Shaping a minibinder for ribosomal protein eS17

A phenylalanine sits just past the end of a helix in eS17, a small ribosomal subunit protein from Thermoplasma acidophilum. With nearby leucine, valine and methionine side chains, it forms a hydrophobic patch bordered by charged residues. This patch is the target of an 89-residue helical minibinder.

Target sequence: MGSIRPFNVKRTAEELADKFPNVFGDKFEENKKKLEKMMPDVSKRTINMIAGYITRYAVKKKEKAKREIEENSLN

Starting binder: SNELLDLNAEVLREAARAHKEPEFQRQLRIVLDAVAKVKAGGGERRYNMNLLLPMMLIIITELEAVGDSRLADRYYRLRQRTRKEFRAQ

Predicted structure:
């Protein structure tokens, strides 16, 4: 990153979580470690923000999918 | 500039021919689409490239996991060349 423009944390986190659901889970420290390795040129502050967002987003998707499965199995 | 992106797509297609695991096939398709978005250019070229670079590392990691160290090493070197050219712009 040679740019001074803000990194798009929300969009990046949502795209990574949506595209790679088996790579990113619901554990902040695990997601953070992966992102540090994957994005070595990105500041630690930005990594923390992406990791936090990706973790919360992944939890939300998991709970939504769980509710849908439970609704289908009641039939 | 598109030469390195074309080489990226070539490696991804080679990986798709060699490794038929369904989840890996899906990941390879996603990264191929990401390469195409960068090639298309436009106002989001920088964002698309910043997203592509970590996706390449996901593929490299999976290539290592399935035991294809040769292609993993090749794609890692290509990724580093691609990153260097992007950062020089």
């Amino acid at each position: 990153m040679g740019s001074i423009r803000p990194f798009n944390v929300k969009r990046t986190a949502e795209e990574l979580a949506d595209k790679f659901p088996n790579v990113f889970g619901d554990k902040f420290e695990e997601n953070k470690k992966k992102l540090e390795k994957m994005m070595p040129d990105v500041s630690k502050r930005t990594i923390n923000m992406i990791a936090g967002y990706i973790t919360r987003y992944a939890v939300k998707k998991k709970e939504k999918a769980k509710r849908e499965i439970e609704e289908n199995s009641l039939n | 500039s598109n030469e390195l992106l074309d080489l990226n797509a070539e490696v991804l297609r080679e990986a798709a021919r060699a490794h038929k695991e369904p989840e890996f096939q899906r990941q390879l398709r996603i990264v191929l689409d990401a390469v195409a978005k960068v090639k298309a250019g436009g106002g989001e070229r920088r964002y698309n490239m910043n997203l592509l670079l970590p996706m390449m590392l996901i593929i490299i990691t999976e290539l290592e996991a399935v035991g294809d160290s040769r292609l993993a090493d090749r794609y890692y070197r290509l990724r580093q060349r691609t990153r260097k050219e992007f950062r020089a712009q």

The binder's second and third helices meet around that phenylalanine, F20, while its fourth reaches target D41. Each mutant is compared with the reference, the best design so far. All structures and changes in binding here come from computation, not experiment.

The first mutant combines E21D, Y47R and E64K. Only Y47, on helix 3, has steady contacts, lying against target N8 and R11 and hydrogen bonding to R11 and E15. The set is predicted to weaken binding and is dropped. The arginine loses both hydrogen bonds and puts a positive charge beside target R11, a plausible cause, though the three substitutions are not separated.

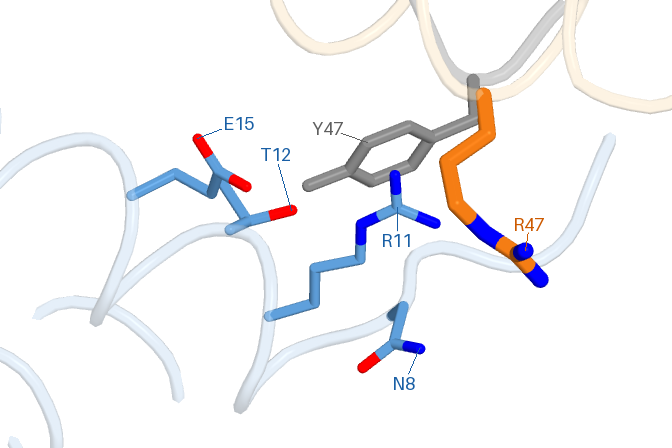
Y47R near target N8, R11, T12 and E15, with the old side chain gray, the new one orange and target residues blue. Only one of the repeated predictions is pictured each time, with dashes for its possible hydrogen bonds; the text follows the consensus of the predictions, so the two can differ.

Next come E23Q, I58Y and R87H. Binder E23 hydrogen bonds to target N22, I58 nestles among target F20, V23 and M38, and R87 forms a salt bridge with target D41. Predicted binding weakens sharply. No reliable bound structure emerges, so crowding of the patch by tyrosine is only a guess.

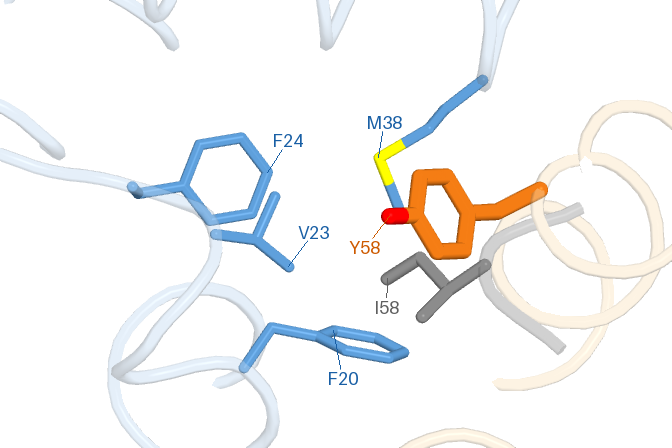
I58Y among target F20, V23, F24 and M38.

L57S changes a helix 3 leucine that rests on target M38. This is predicted to strengthen binding greatly, and the mutant becomes the reference. Serine still touches M38 and adds a hydrogen bond to its backbone. A polar side chain probably suits this spot, beside an accessible backbone group, better than leucine does.

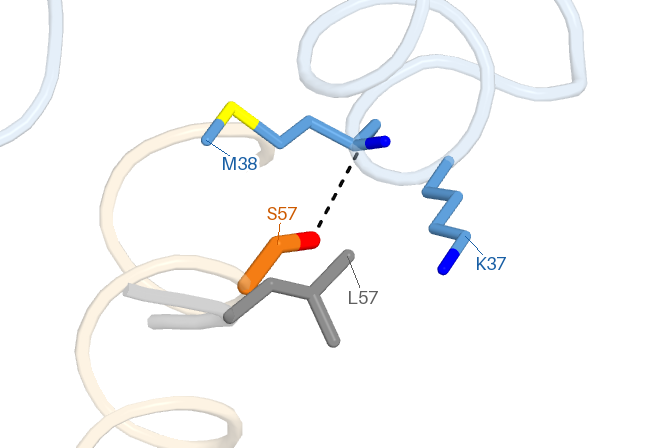
L57S beside target K37 and M38.

L51F enlarges another helix 3 leucine, which contacts target T12, E15 and L16. Binding is predicted to weaken. The ring reaches target K19 but leaves T12, while binder N50 loses target F7 and binder R87 loses its salt bridge. The extra bulk may nudge the whole binder out of place.

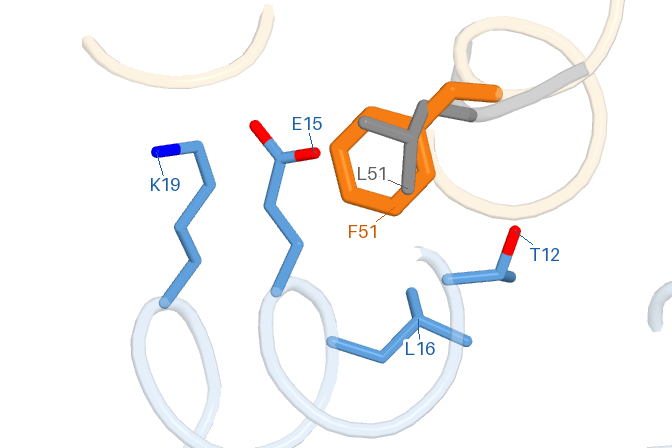
L51F with target T12, E15, L16 and K19.

D6N and L7N alter helix 1 residues with no steady target contact, and N50Q alters one that leans on target F7. Predicted binding is essentially unchanged, so the reference stays. Glutamine only grazes F7, suggesting that this contact can loosen at little cost.

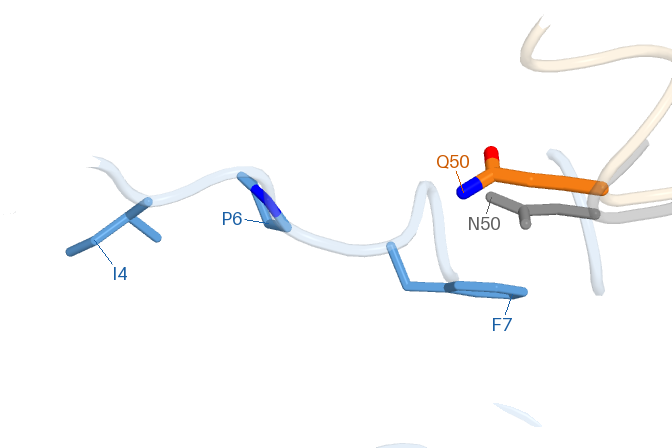
N50Q near target I4, P6 and F7.

I30Q, Y47Q and L51F arrive together. Binder I30 lies on target K19 and F20, Y47 meets target N8, R11 and E15, and L51 covers target T12, E15 and L16. The combination is predicted to weaken binding severely. There is no dependable structure to inspect, but trading two packing side chains for polar glutamines may compound the cost of L51F.

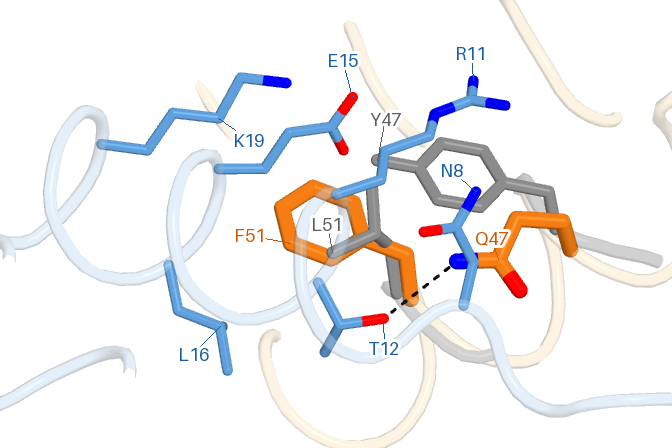
L51F and Y47Q with target N8, R11, T12, E15, L16 and K19.

In the mutant carrying Q27A, N50E and P54A, the old glutamine touches target F20, the asparagine F7, and the proline L16, M38 and M39. Modelled binding holds about level, and the reference stands. A27 barely reaches F20, but E50 keeps F7 and A54 keeps both methionines. A new hydrogen bond from binder T61 to target K37 may offset the lost packing.

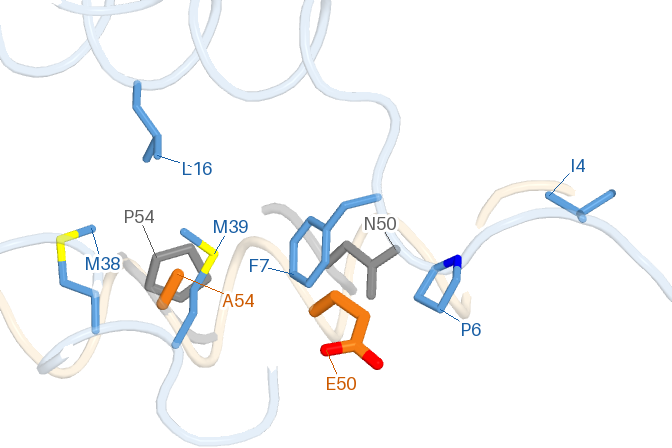
P54A and N50E near target F7, L16, M38 and M39.

I30V, N50Q and S57G change the isoleucine on target K19 and F20, the asparagine on F7 and the serine bonded to M38. Together they are predicted to weaken binding. Valine keeps both partners and glutamine just brushes target R5, while glycine loses the hydrogen bond and nearly all contact with M38. Removing that side chain is a likely contributor, though it is not tested alone.

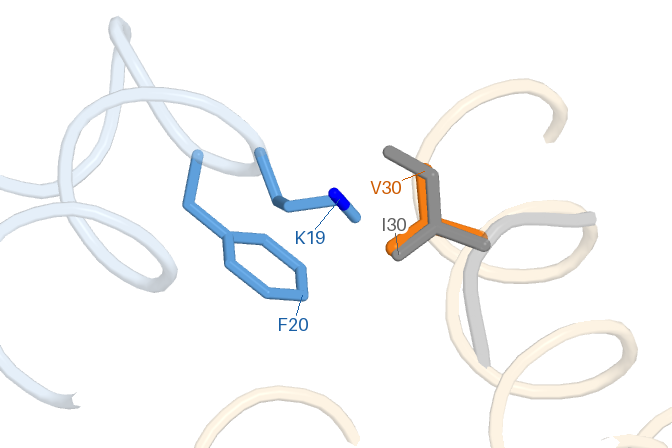
I30V beside target K19 and F20.

A18K replaces a helix 1 alanine that has no lasting contact with the target. Predicted binding hardly moves, and the substitution is not kept. Lysine finds no partner either, which probably explains the indifference.

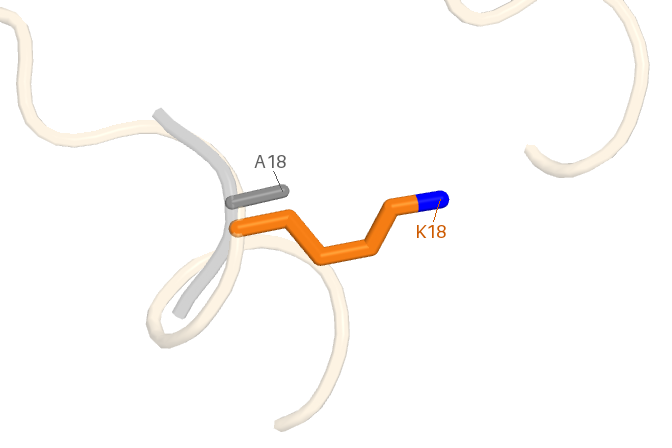
A18K, with no target residue close enough to draw.

E44Q neutralizes a binder loop glutamate that forms a salt bridge with target R11. Binding is expected to stay about the same, leaving the reference in place. Glutamine hydrogen bonds to R11 instead, so a neutral polar partner seems sufficient, even though helix 4 loses some contact with target D41.

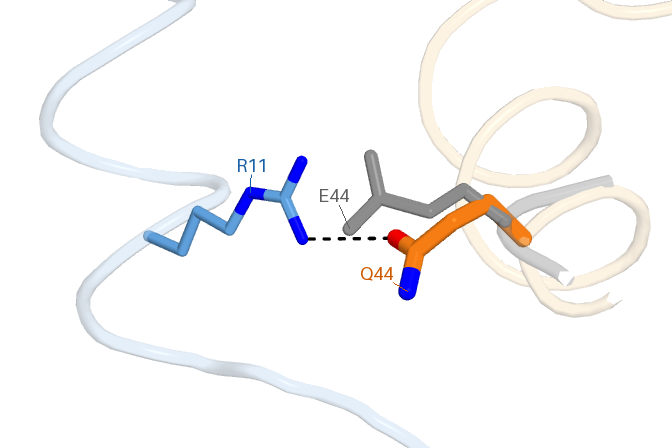
E44Q beside target R11.

R26I swaps out a helix 2 arginine that hydrogen bonds to the backbone of target K19. The prediction is a large weakening of binding. Isoleucine makes no steady contact, and helix 3 loses packing against target F7, L16 and V23. The long arginine may act as a tether that positions the rest of the interface.

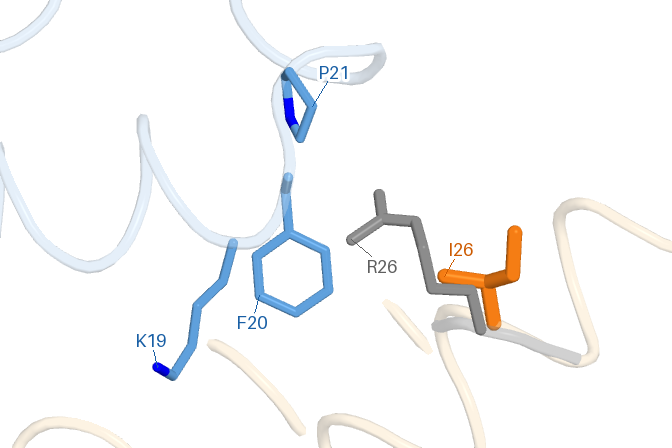
R26I near target K19, F20 and P21.

P54Y, S57V and R87N replace the proline on target L16, M38 and M39, the serine bonded to M38, and an arginine paired with D41. The net predicted effect on binding is negligible, and none is retained. Tyrosine reaches target F7 and T12, and binder V57, T61 and E64 engage target K37. These gains may balance the lost serine hydrogen bond and arginine salt bridge.

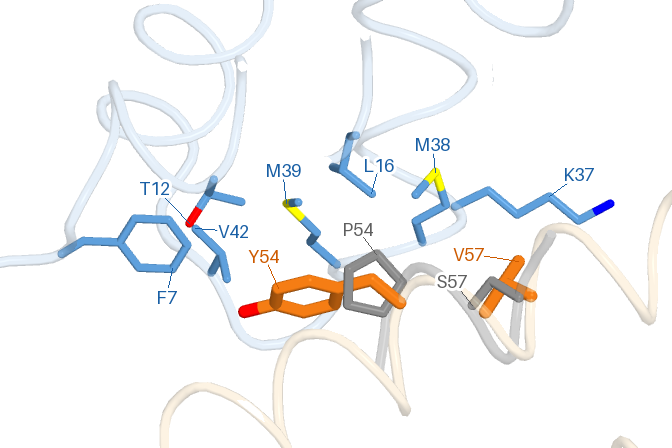
P54Y and S57V with target F7, T12, K37, M38 and M39.

Another mutant joins N8A, S57Q and R79W. Binder N8 has no steady contact, S57 bonds to the backbone of target M38, and R79, on helix 4, skims target K37 and M38. The trio is predicted to strengthen binding and becomes the reference. Glutamine rests on M38 without the hydrogen bond, while W79 and binder R83 settle against target P40. Aromatic rings pack well on proline, so tryptophan may help, but its share cannot be isolated.

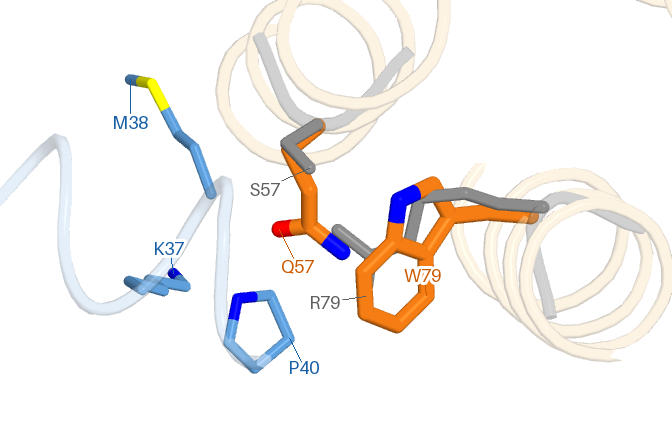
S57Q and R79W near target K37, M38 and P40.

G43Y, N50F and M55W introduce three aromatic rings. The loop glycine has no steady partner, N50 touches target F7, and M55 touches target F20. Predicted binding falls steeply. Y43 stays clear, but F50 adds target T12, M39 and V42, and W55 adds L16 and K19. Binder Y47 loses its contact with target N8 and its hydrogen bond to R11, perhaps through crowding, though the contacts alone do not explain so large a drop.

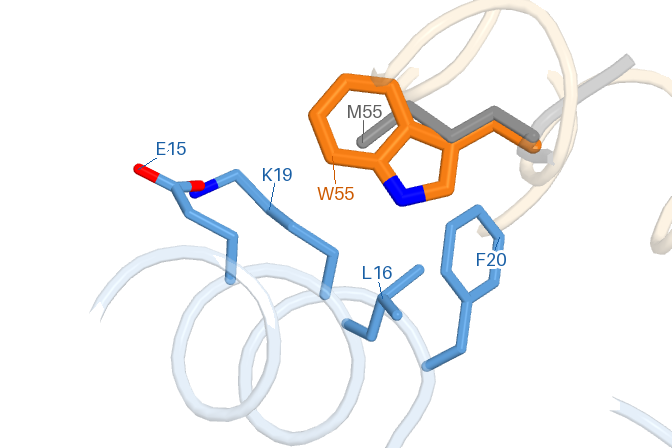
M55W with target E15, L16, K19 and F20.

E23A, R26L and V31L all lie on helix 2, where E23 bonds to target N22, R26 bonds to the backbone of target K19, and V31 grazes target F20. They are predicted to weaken binding greatly. None of the new residues holds a steady contact, and helix 3 again sheds packing. The resemblance to R26I points to the missing arginine, although the other substitutions may contribute.

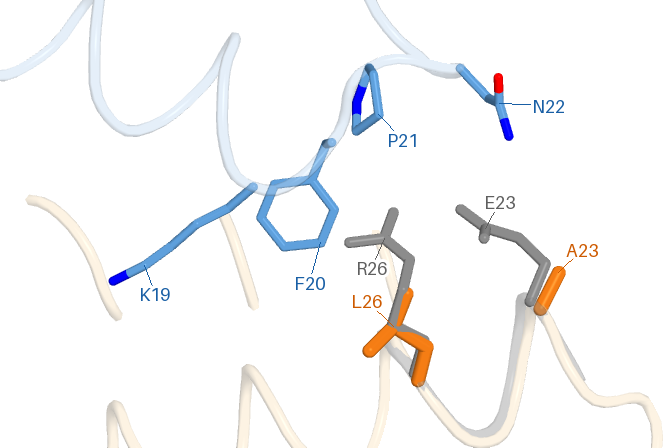
R26L and E23A near target K19, F20, P21 and N22.

L7A, Y75L and Q80N change residues on helices 1 and 4 that lack steady target contacts. Binding is predicted to strengthen slightly, making this mutant the reference. The replacements also stay off the target, so the contacts offer no explanation.

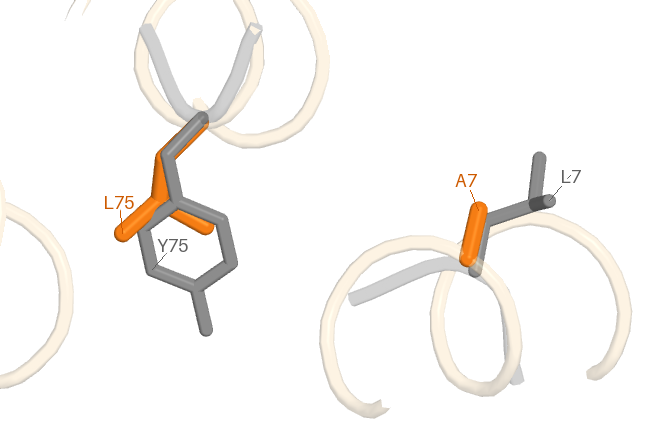
L7A and Y75L, with no target residue close enough to draw.

That mutant is the best design overall, carrying L7A, N8A, L57Q (by way of serine), Y75L, R79W and Q80N. It is predicted to bind far more strongly than the starting binder, with a confidently modelled interface.

Final binder: SNELLDAAAEVLREAARAHKEPEFQRQLRIVLDAVAKVKAGGGERRYNMNLLLPMMQIIITELEAVGDSRLADRLYRLWNRTRKEFRAQ

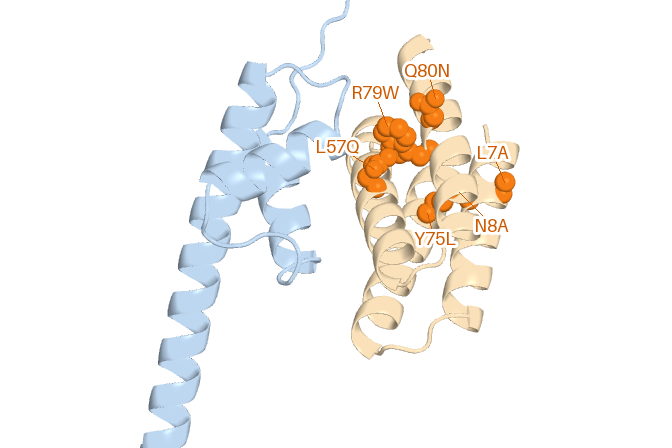
The final complex, with the target pale blue, the binder pale orange and side chains that differ from the start as orange spheres.

For this target, the predictions favor medium-sized hydrophobic side chains at binder positions 30, 51, 55 and 58, covering the patch around target L16, F20 and M38. At its border they favor arginine at 26 to reach the backbone of target K19, and a polar residue such as serine or glutamine at 57 beside M38. Tyrosine at 47 against target R11 and tryptophan at 79 against target P40 also look useful, although that evidence comes from combined substitutions. Binder positions 44, 54 and 87 appear more forgiving.

The predictions argue against replacing binder R26 with a shorter hydrophobic residue or putting phenylalanine at 51. Less directly, they also discourage large rings at 55 and 58, glycine at 57, and a positive charge at 47 facing target R11.